# Design review of a minibinder for a Rhizobium jaguaris RiboL-PSP-HEPN protein

The chemical problem at this site was to cover a largely nonpolar helical surface while accommodating the polar and charged side chains around it. The target was a RiboL-PSP-HEPN domain-containing protein from Rhizobium jaguaris, and the starting design was a helical minibinder of 93 residues. All structures and binding effects described here came from computation, not measurement.

Target sequence: MGARSAYLADRLLGIVLDDPKIMLALIGKAGLVEKFSLFQIAKDPDLVKNTVKAHLQHVTYHDVEKVEKLYGAAFKSGLYDEDTRAYFLEKAEIRHHFVHRNGRDKEGNFVPISITEVIAFGQMVVQLIEVCEEKYRKYREDRYPSGLMPVE

Starting binder sequence: SRLTLARVREYDRELKRADSADANAIARELLREYADALLRLRRRIRRSGRSVDGFDDFIDDQRDLVVAAARREGVDEATIEAFLEAMREVKRS

In silico complex, binder last:
Amino acid sequence: MGARSAYLADRLLGIVLDDPKIMLALIGKAGLVEKFSLFQIAKDPDLVKNTVKAHLQHVTYHDVEKVEKLYGAAFKSGLYDEDTRAYFLEKAEIRHHFVHRNGRDKEGNFVPISITEVIAFGQMVVQLIEVCEEKYRKYREDRYPSGLMPVE
Amino acid sequence: SRLTLARVREYDRELKRADSADANAIARELLREYADALLRLRRRIRRSGRSVDGFDDFIDDQRDLVVAAARREGVDEATIEAFLEAMREVKRS
């Protein structure tokens, strides 16, 4: 699993499990459909949380449309700004090699990309993580105003 | 000064125009700025109380990809070693 995908999954999961309203919005808008009997629900009070957790852990977070849908459901706005979205869509094949094959094509051969291409992709991942961190910071301030949370 | 996509594209144009001596100096600066960007973000992730393990995996992958590309493009080994030392410092912070 690519480092960007692992980070995005972990951050989204933390918020979804922390806030039932966000979990409900994600289930509804992201098209997560599961059916449980009343017996199953009664036996496991964490059944819904565990099911959502399992689903989010299997999402392919390099898929721009899926990431936009999930983060849009959670935050009412997507994760990618226009320039970042355009960049990742334009470079989808290079991104696929970075995320899935450690810079190698389907045959295992190293893709000959330039220093600046490697760093451009890496810098866009850095920017994406910074945007996600800012959305999380704002979410926490809105949910726990006035410094009621522990400092650390 | 913070590294941006626009600055990376500026470095790309400079590298394409440069002779070998200038190319090594340009690559050295780009690699330093990139290591600094990674350091700054890693510190931010740690300050937010989250694990850096996934980000450290990304750093390791980027280090290897950058070094492989730098060697293919003829960047001298002194510049590559400076980058490797900077990347070790990123993970120590």
């Amino acid at each position: 699993m690519g480092a960007r995908s692992a980070y995005l999954a972990d951050r989204l999961l933390g918020i979804v499990l922390d806030d039932p309203k966000i979990m409900l919005a994600l289930i509804g808008k992201a098209g997560l459909v599961e059916k449980f009997s009343l017996f199953q629900i009664a036996k496991d009070p964490d059944l819904v949380k565990n099911t959502v957790k399992a689903h989010l852990q299997h999402v392919t977070y390099h898929d721009v449309e899926k990431v936009e849908k999930l983060y849009g459901a959670a935050f009412k706005s997507g994760l990618y700004d226009e320039d970042t979205r355009a960049y990742f869509l334009e470079k989808a094949e290079i991104r696929h090699h970075f995320v899935h094959r450690n810079g190698r094509d389907k045959e295992g051969n190293f893709v000959p990309i330039s220093i600046t291409e490697v760093i451009a992709f890496g810098q866009m991942v850095v920017q994406l993580i910074e945007v996600c961190e800012e959305k999380y910071r704002k979410y926490r301030e809105d949910r726990y105003p006035s410094g009621l949370m522990p400092v650390e | 000064s913070r590294l941006t996509l626009a600055r990376v594209r500026e470095y790309d144009r400079e590298l394409k125009r440069a002779d070998s001596a200038d190319a090594n100096a340009i690559a050295r600066e780009l690699l330093r700025e990139y290591a600094d960007a990674l350091l700054r973000l890693r510190r931010r992730i740690r300050r937010s109380g989250r694990s850096v393990d996934g980000f450290d995996d990304f750093i390791d992958d980027q280090r290897d990809l950058v070094v492989a590309a730098a060697r293919r493009e003829g960047v001298d080994e002194a510049t590559i070693e400076a980058f490797l030392e900077a990347m070790r410092e990123v993970k120590r912070s």

In the starting model, the binder's first three helices lay against a target helix bearing Ile115, Val118, Ile119, Val126 and Ile129. Target Arg11, Glu133 and Glu134 formed a charged border at one end, and target loop residues 110 to 114 lay at the other. In each trial, a script made three substitutions in the parent sequence, meaning the best design up to that point. Substituted positions always belong to the binder.

Trial 1. In silico, valine in place of Leu5, tyrosine in place of Gly54 and methionine in place of Gln62 did not appreciably alter affinity. In helix 1, Val5 exchanged contacts with target Tyr87 and Ala120 for target Met124 and a backbone hydrogen bond to target Gln127. In helix 3, Tyr54 reached target Ala6 and Tyr7, and Met62 met target Val118 and Gly122. Binder Leu65 and Val66 lost target Val118, perhaps offsetting those gains. The parent sequence was kept.

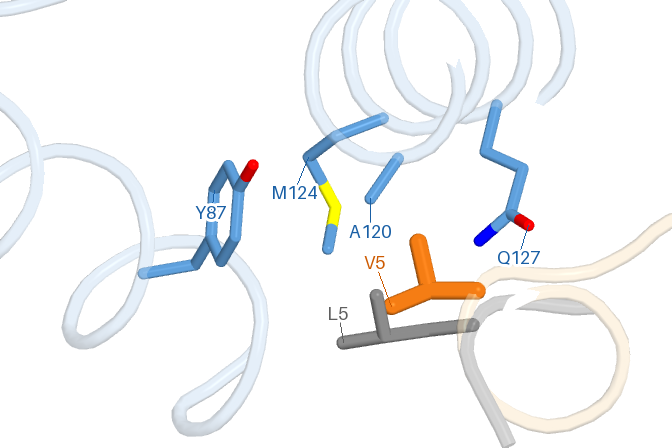
Valine in place of Leu5 beside target Tyr87, Ala120, Met124 and Gln127, with the old side chain gray, the new one orange and target residues blue. Throughout, dashed lines are the polar contacts of just the one model drawn; the text goes by what most predictions agree on, which may be fewer bonds.

Trial 2. Isoleucine in place of Val8, with serine in place of both Gly54 and Ala78, yielded a binder predicted to be about equivalent to the parent sequence. Ile8, in helix 1, kept target Thr116, Ile119 and Ala120 and added Gln123, although binder Leu5 and Val66 each lost some packing. Ser54 only grazed target Ala3, and position 78 in helix 4 stayed out of the interface. None was carried forward.

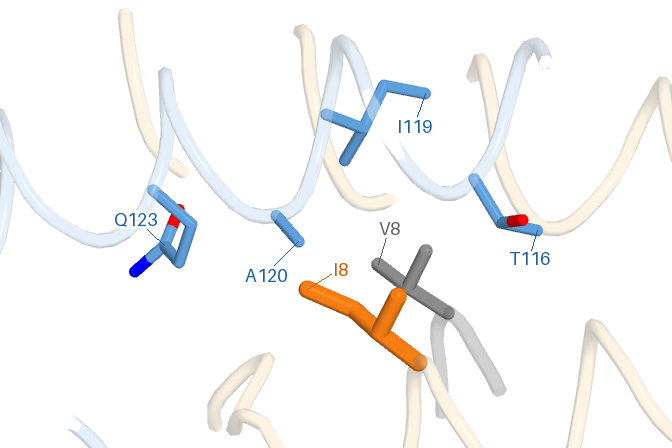
Isoleucine in place of Val8, with target Thr116, Ile119, Ala120 and Gln123.

Trial 3. With threonine in place of Tyr34, aspartate in place of Leu41 and methionine in place of Arg72, predicted binding was essentially unaffected. In helix 2, Thr34 held target Ile119 but not Gly122, and Asp41 gave up the packing against target Val126 and Ile129. Met72, in helix 3, lost the hydrogen bond to the backbone of target Ile113. Binder Phe55 moved onto target Val126, possibly compensating in part. The parent sequence stood.

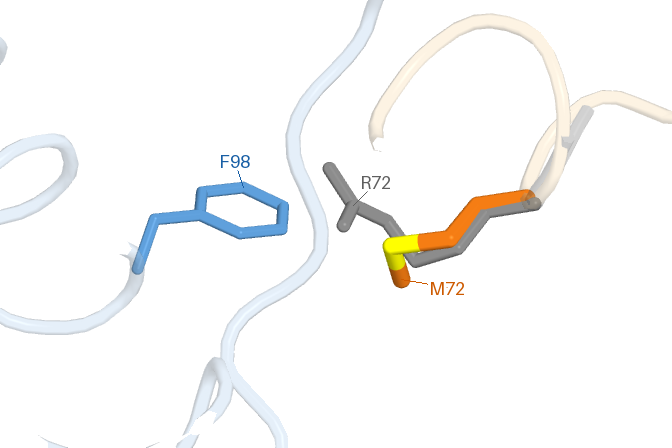
Methionine in place of Arg72 near target Phe98, with the old binder overlaid on the new pose.

Trial 4. What phenylalanine in place of Leu3, leucine in place of Arg50 and alanine in place of Gly54 did was boost predicted binding. Arg50, in a loop, had paired with target Glu133 but sat close to the like charge of target Arg11. Leu50 instead rested against target Tyr7, Asp10 and Arg11, plausibly relieving that repulsion. Phe3 added target Ile119, while Ala54 made only glancing contact. No single substitution could be credited, and all three entered the parent sequence.

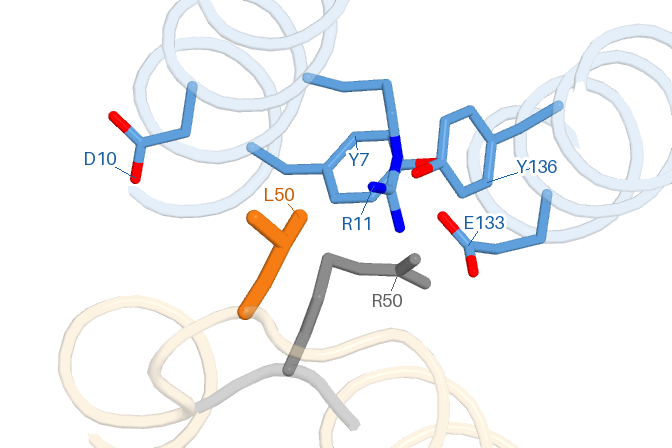
Leucine in place of Arg50, with target Tyr7, Asp10, Arg11, Glu133 and Tyr136.

Trial 5. The variant with leucine in place of Phe58 and methionine in place of both Gln62 and Glu73 was a weaker predicted binder than the parent sequence, and was dropped. Along helix 3, Leu58 lost target Gly122, which Met62 picked up together with target Phe98. Met73 still touched target Ile115 but lost the hydrogen bond to its backbone. That was a plausible cost, since a thioether is a much poorer acceptor than a carboxylate.

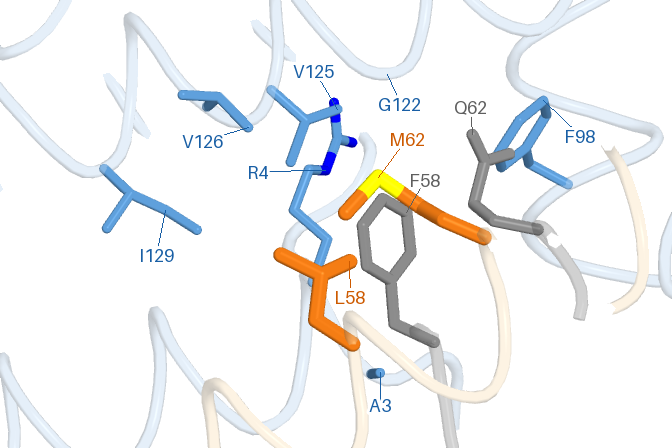
Leucine in place of Phe58 and methionine in place of Gln62, with target Ala3, Phe98, Gly122 and Val125.

Trial 6. In silico, alanine in place of Leu15, aspartate in place of Tyr34 and isoleucine in place of Leu41 lowered affinity. Position 15 was marginal before and after, and Ile41 traded target Val126 for Glu130. Asp34 lost the ring's packing against target Ile119 and Gly122, the pose shifted, and binder Phe3 lost its backbone hydrogen bond to target Gln123. A short carboxylate probably suited this nonpolar patch poorly. The parent sequence was retained.

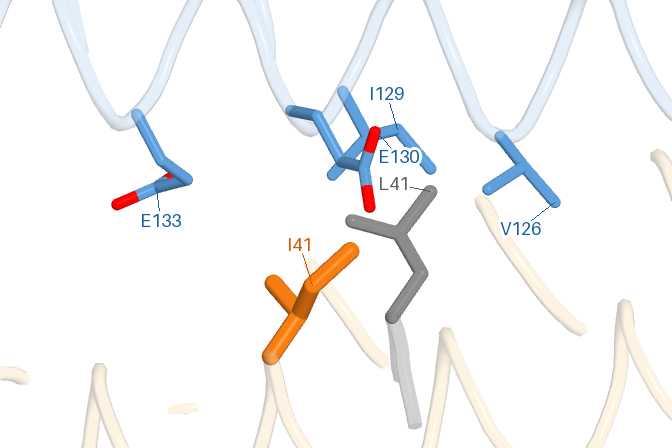
Isoleucine in place of Leu41, with target Val126, Ile129, Glu130 and Glu133.

Trial 7. Isoleucine in place of Leu5, tryptophan in place of Val8 and glutamine in place of Ala37 yielded a looser binder in the model. Ile5 left target Ala120, Met124 and Gln127 for Tyr87. Trp8 kept target Ile119 but lost Thr116 and Ala120, suggesting that it was too bulky for the space valine had filled. New hydrogen bonds from Trp8 and Gln37 to target Gln123 did not save the variant, which was discarded.

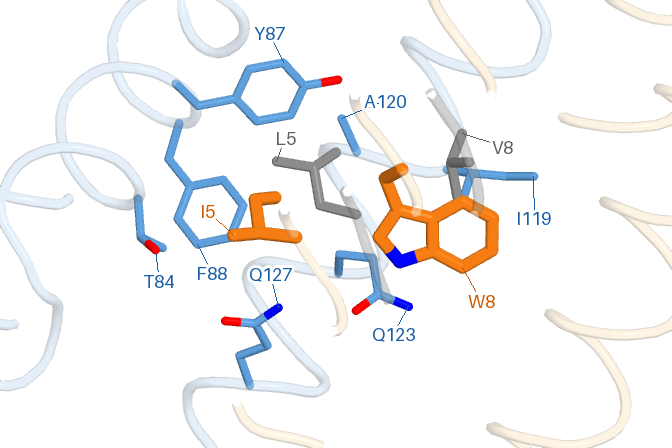
Isoleucine in place of Leu5 and tryptophan in place of Val8, with target Tyr87, Ile119, Ala120 and Gln123.

Trial 8. With leucine in place of Phe3, arginine in place of Ala23 and leucine in place of Arg44, computed binding was about the same. Leu3 lost target Ile119 but kept the backbone hydrogen bond to target Gln123, hinting that the ring was dispensable. Arg23 made no lasting contact. Leu44, in helix 2, gave up a salt bridge with target Glu134, escaped the like charge of target Arg137 and lay against target Glu130 and Glu133. The parent sequence was unchanged.

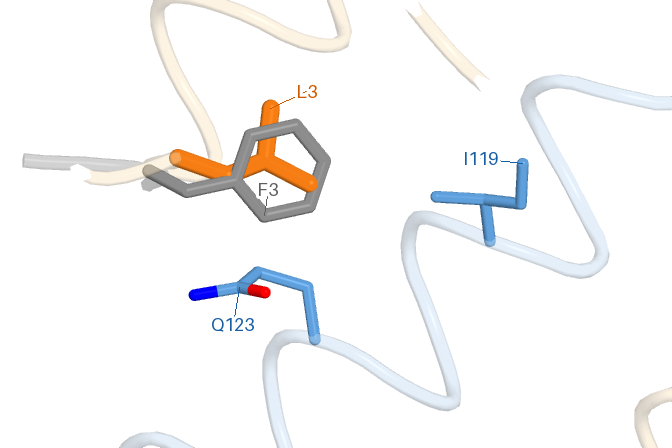
Leucine in place of Phe3, with target Ile119 and Gln123.

Trial 9. The effect of alanine in place of Leu38, tryptophan in place of Leu50 and isoleucine in place of Glu73 was to reduce predicted binding sharply. Ala38 lost only a faint contact with target Val126. Trp50 kept leucine's partners and added target Tyr136, while Ile73 lost target Ser114 and the hydrogen bond to the target Ile115 backbone. Either that lost bond or the bulk at position 50 could have been responsible. Nothing was carried forward.

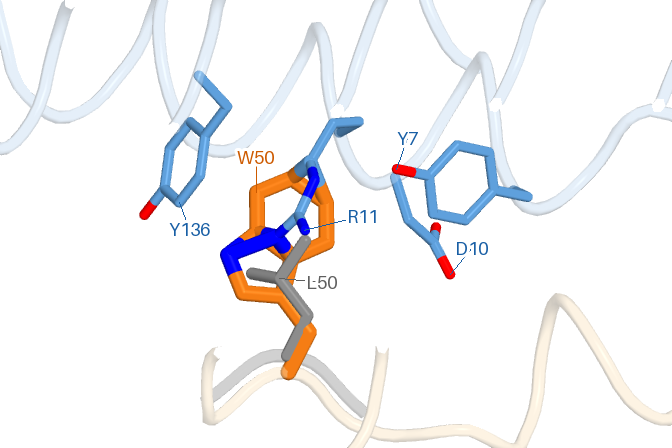
Tryptophan in place of Leu50 near target Tyr7, Asp10, Arg11 and Tyr136, with the old binder overlaid on the new pose.

Trial 10. The variant with tryptophan in place of Tyr34, serine in place of Ala37 and valine in place of Phe58 was modelled as roughly equivalent to the parent sequence. Trp34 spread across target Ile119, Gly122, Gln123 and Val126, and Ser37 made no steady contact. Val58 kept target Ala3 but exchanged Gly122 and Val125 for Ile129. There was evidently room for a larger ring at position 34, but the variant was not adopted.

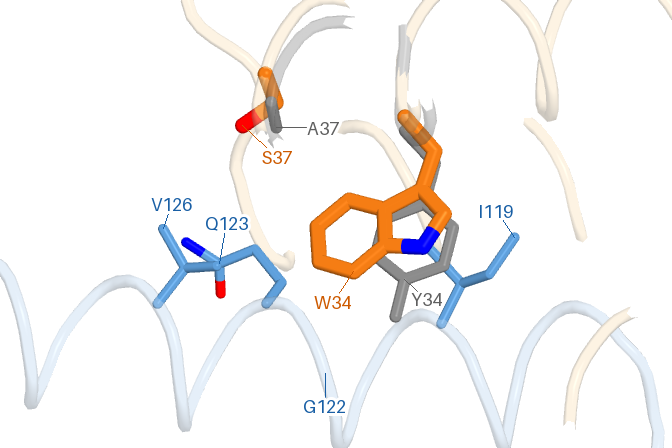
Tryptophan in place of Tyr34 and serine in place of Ala37, with target Ile119, Gly122, Gln123 and Val126.

Trial 11. In silico, leucine in place of Arg44, alanine in place of Ser48 and asparagine in place of Phe58 raised affinity. Leu44 again replaced mixed charge interactions with packing against target Glu130 and Glu133. Ala48, in helix 2, gave up hydrogen bonds to target Arg11 and Glu133, and Asn58 only brushed target Gly2 and Ala3. The contacts did not explain the gain, particularly as Leu44 had also appeared in the neutral trial 8. All three joined the parent sequence.

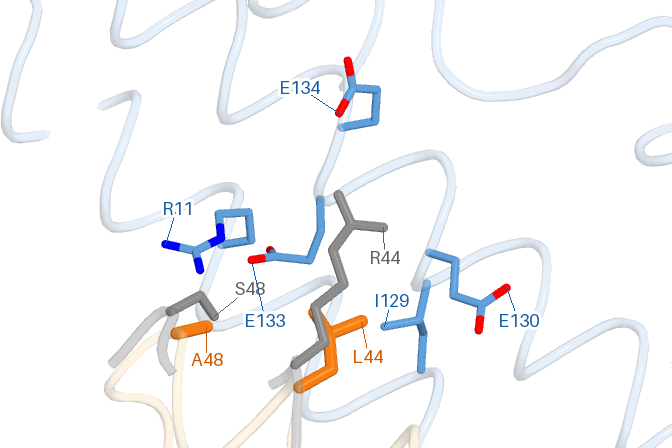
Leucine in place of Arg44 and alanine in place of Ser48, with target Arg11, Glu130, Glu133 and Glu134.

Trial 12. Lysine in place of Leu31, aspartate in place of Leu50 and tyrosine in place of Ala70 yielded a far looser predicted binder, which was rejected. The complex could not be modelled reliably, so the new contacts were unknown. Leu31 had covered target Ile115, Ala70 had grazed it, and Leu50 had lain against target Tyr7 and Arg11. Adding charge or bulk at those places may have disrupted the fit.

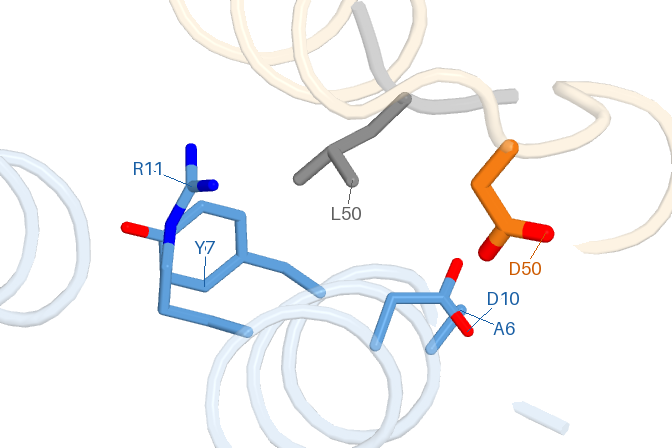
Aspartate in place of Leu50, with target Ala6, Tyr7, Asp10 and Arg11.

Trial 13. With methionine in place of both Tyr34 and Glu73, and valine in place of Ala70, predicted binding was much worse. Met34 kept only target Ile119, as the tolerated Thr34 had, and Val70 gained packing against target Ile115. Met73 again lacked the hydrogen bond to the target backbone, making it a likely contributor. Binder Phe3, Leu5 and Val8 also lost contacts. The parent sequence stood.

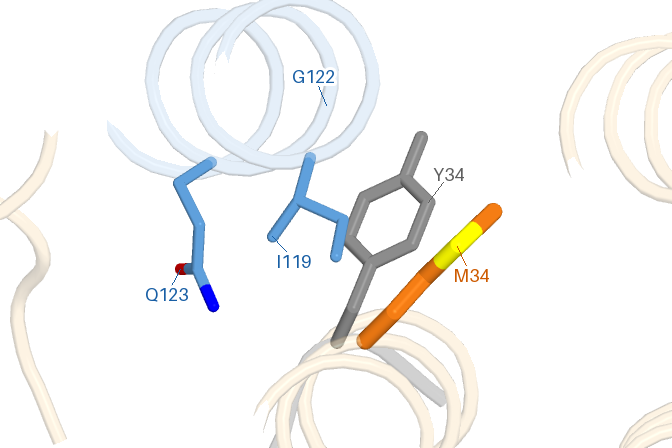
Methionine in place of Tyr34, with target Ile119, Gly122 and Gln123.

Trial 14. What tyrosine in place of both Leu30 and Leu50, with glutamine in place of Asn58, did was greatly reduce computed binding. Tyr30, in helix 2, still met target Ile119. Tyr50 added hydrogen bonds to target Asp10 and Arg11, and Gln58 to the backbone of target Met1. However, binder Phe3 lost its bond to target Gln123 and Leu5 left target Ala120, so the larger residues may have disturbed the binder's seating. None was kept.

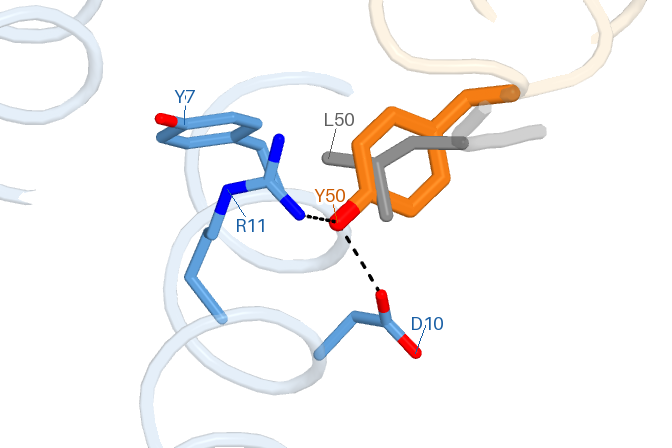
Tyrosine in place of Leu50, with target Tyr7, Asp10 and Arg11.

Trial 15. The variant with valine in place of Leu31, phenylalanine in place of Tyr34 and serine in place of Leu65 was a much weaker predicted binder than the parent sequence. Phe34 preserved tyrosine's packing, but Val31 scarcely reached target Ile115, and Ser65, in helix 3, no longer covered target Phe98 and Val118. Shortening the two leucines was the likelier cause, though a role for the missing hydroxyl was not excluded. The variant was dropped.

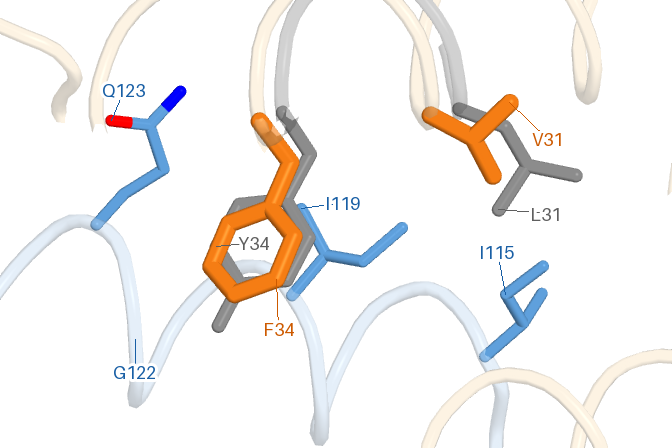
Phenylalanine in place of Tyr34 and valine in place of Leu31, with target Ile115, Ile119, Gly122 and Gln123.

Trial 16. In silico, serine in place of Ala54, arginine in place of Asn58 and lysine in place of Arg72 lowered affinity. Ser54 fell out of contact, while Arg58 reached target Gly2, Ala3 and the Met1 backbone. Lys72 lost target Phe110 and the hydrogen bond to target Ile113. Losing that bond had been tolerated in trial 3, so it was at best a partial explanation. The parent sequence was retained.

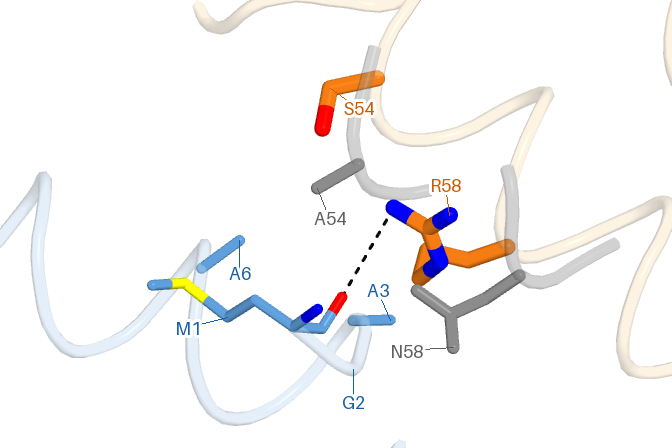
Arginine in place of Asn58 and serine in place of Ala54, with target Met1, Gly2, Ala3 and Ala6.

Trial 17. Methionine in place of Asp12, asparagine in place of Leu30 and leucine in place of Ala54 yielded a far looser binder by prediction. No trustworthy arrangement of the complex emerged. Asp12, in helix 1, had hydrogen-bonded to target Thr116, Leu30 had covered target Ile119, and Ala54 had skimmed the target's N-terminal helix. Reversing the polarity at the first two positions may have removed both interactions. Nothing was adopted.

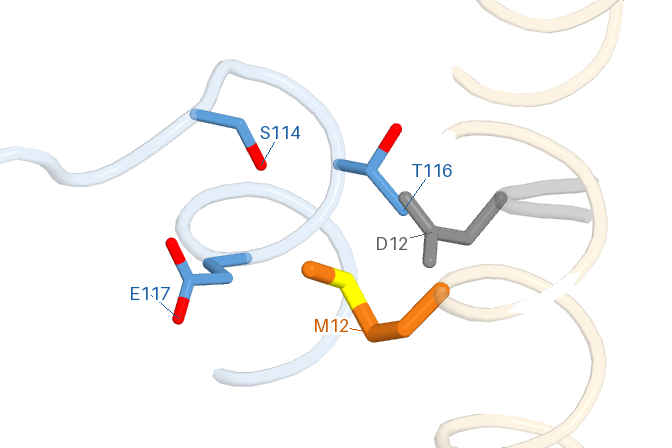
Methionine in place of Asp12, with target Ser114, Thr116 and Glu117.

Trial 18. With aspartate in place of Ala69, glutamate in place of Arg72 and leucine in place of Glu73, modelled binding was much worse. In this stretch of helix 3, Glu72 lost target Phe110 and Ile113, and Leu73 lost the hydrogen bond to the target Ile115 backbone. Asp69 took over that bond, but perhaps at the cost of burying a charge where alanine had fitted. Binder Phe3, Leu5 and Val8 also lost contacts, and the parent sequence stood.

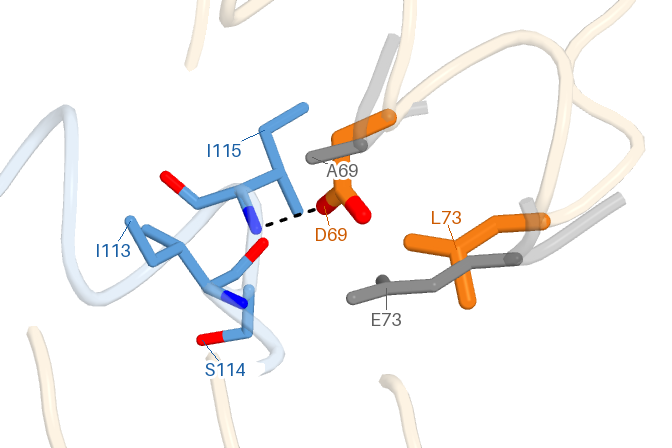
Aspartate in place of Ala69 and leucine in place of Glu73, with target Ile113, Ser114 and Ile115.

The best design overall came from trial 11. It carried Phe3, Leu44, Ala48, Leu50, Ala54 and Asn58, had a confidently modelled interface, and was predicted to bind far better than the starting design.

Final binder sequence: SRFTLARVREYDRELKRADSADANAIARELLREYADALLRLRRLIRRAGLSVDAFDDNIDDQRDLVVAAARREGVDEATIEAFLEAMREVKRS

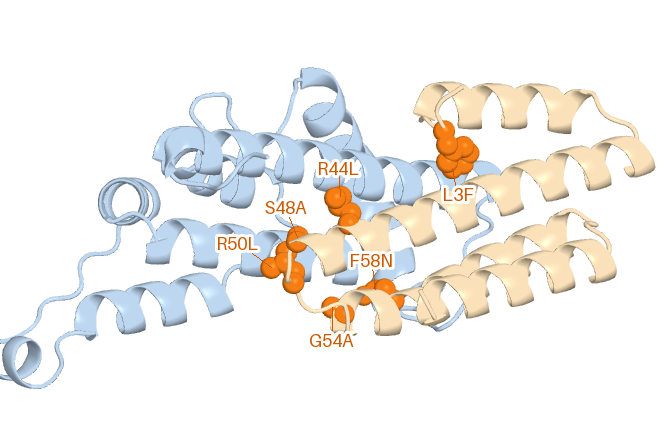
The whole final complex, with the target pale blue, the binder pale orange and side chains that differ from the start as orange spheres.

Along the central target helix, the predictions favored nonpolar cover: binder Leu31 and Ala69 on target Ile115, Leu65 and Val66 on target Val118, and Val8, Leu30 and Tyr34 on target Ile119. Position 8 appeared to suit a compact branched residue, whereas position 34 tolerated threonine and tryptophan. The favored polar contacts were binder Asp12 with target Thr116, the Phe3 backbone with target Gln123, and Glu73 with the target Ile115 backbone. Every variant lacking Glu73 had weaker predicted binding, while the evidence for Arg72 was mixed.

At the charged border and the target's N-terminus, the predictions favored modest, uncharged binder residues: leucine at 44 and 50, alanine at 48 and 54, and asparagine at 58. They disfavored variants with aromatics or aspartate at 50, tryptophan at 8, charge at 31, 34 or 69, or small polar residues at 30 or 65. Because substitutions always came in threes, each of these preferences remained an inference. Extra contacts alone were a poor guide, since several variants gained hydrogen bonds and still lost predicted affinity.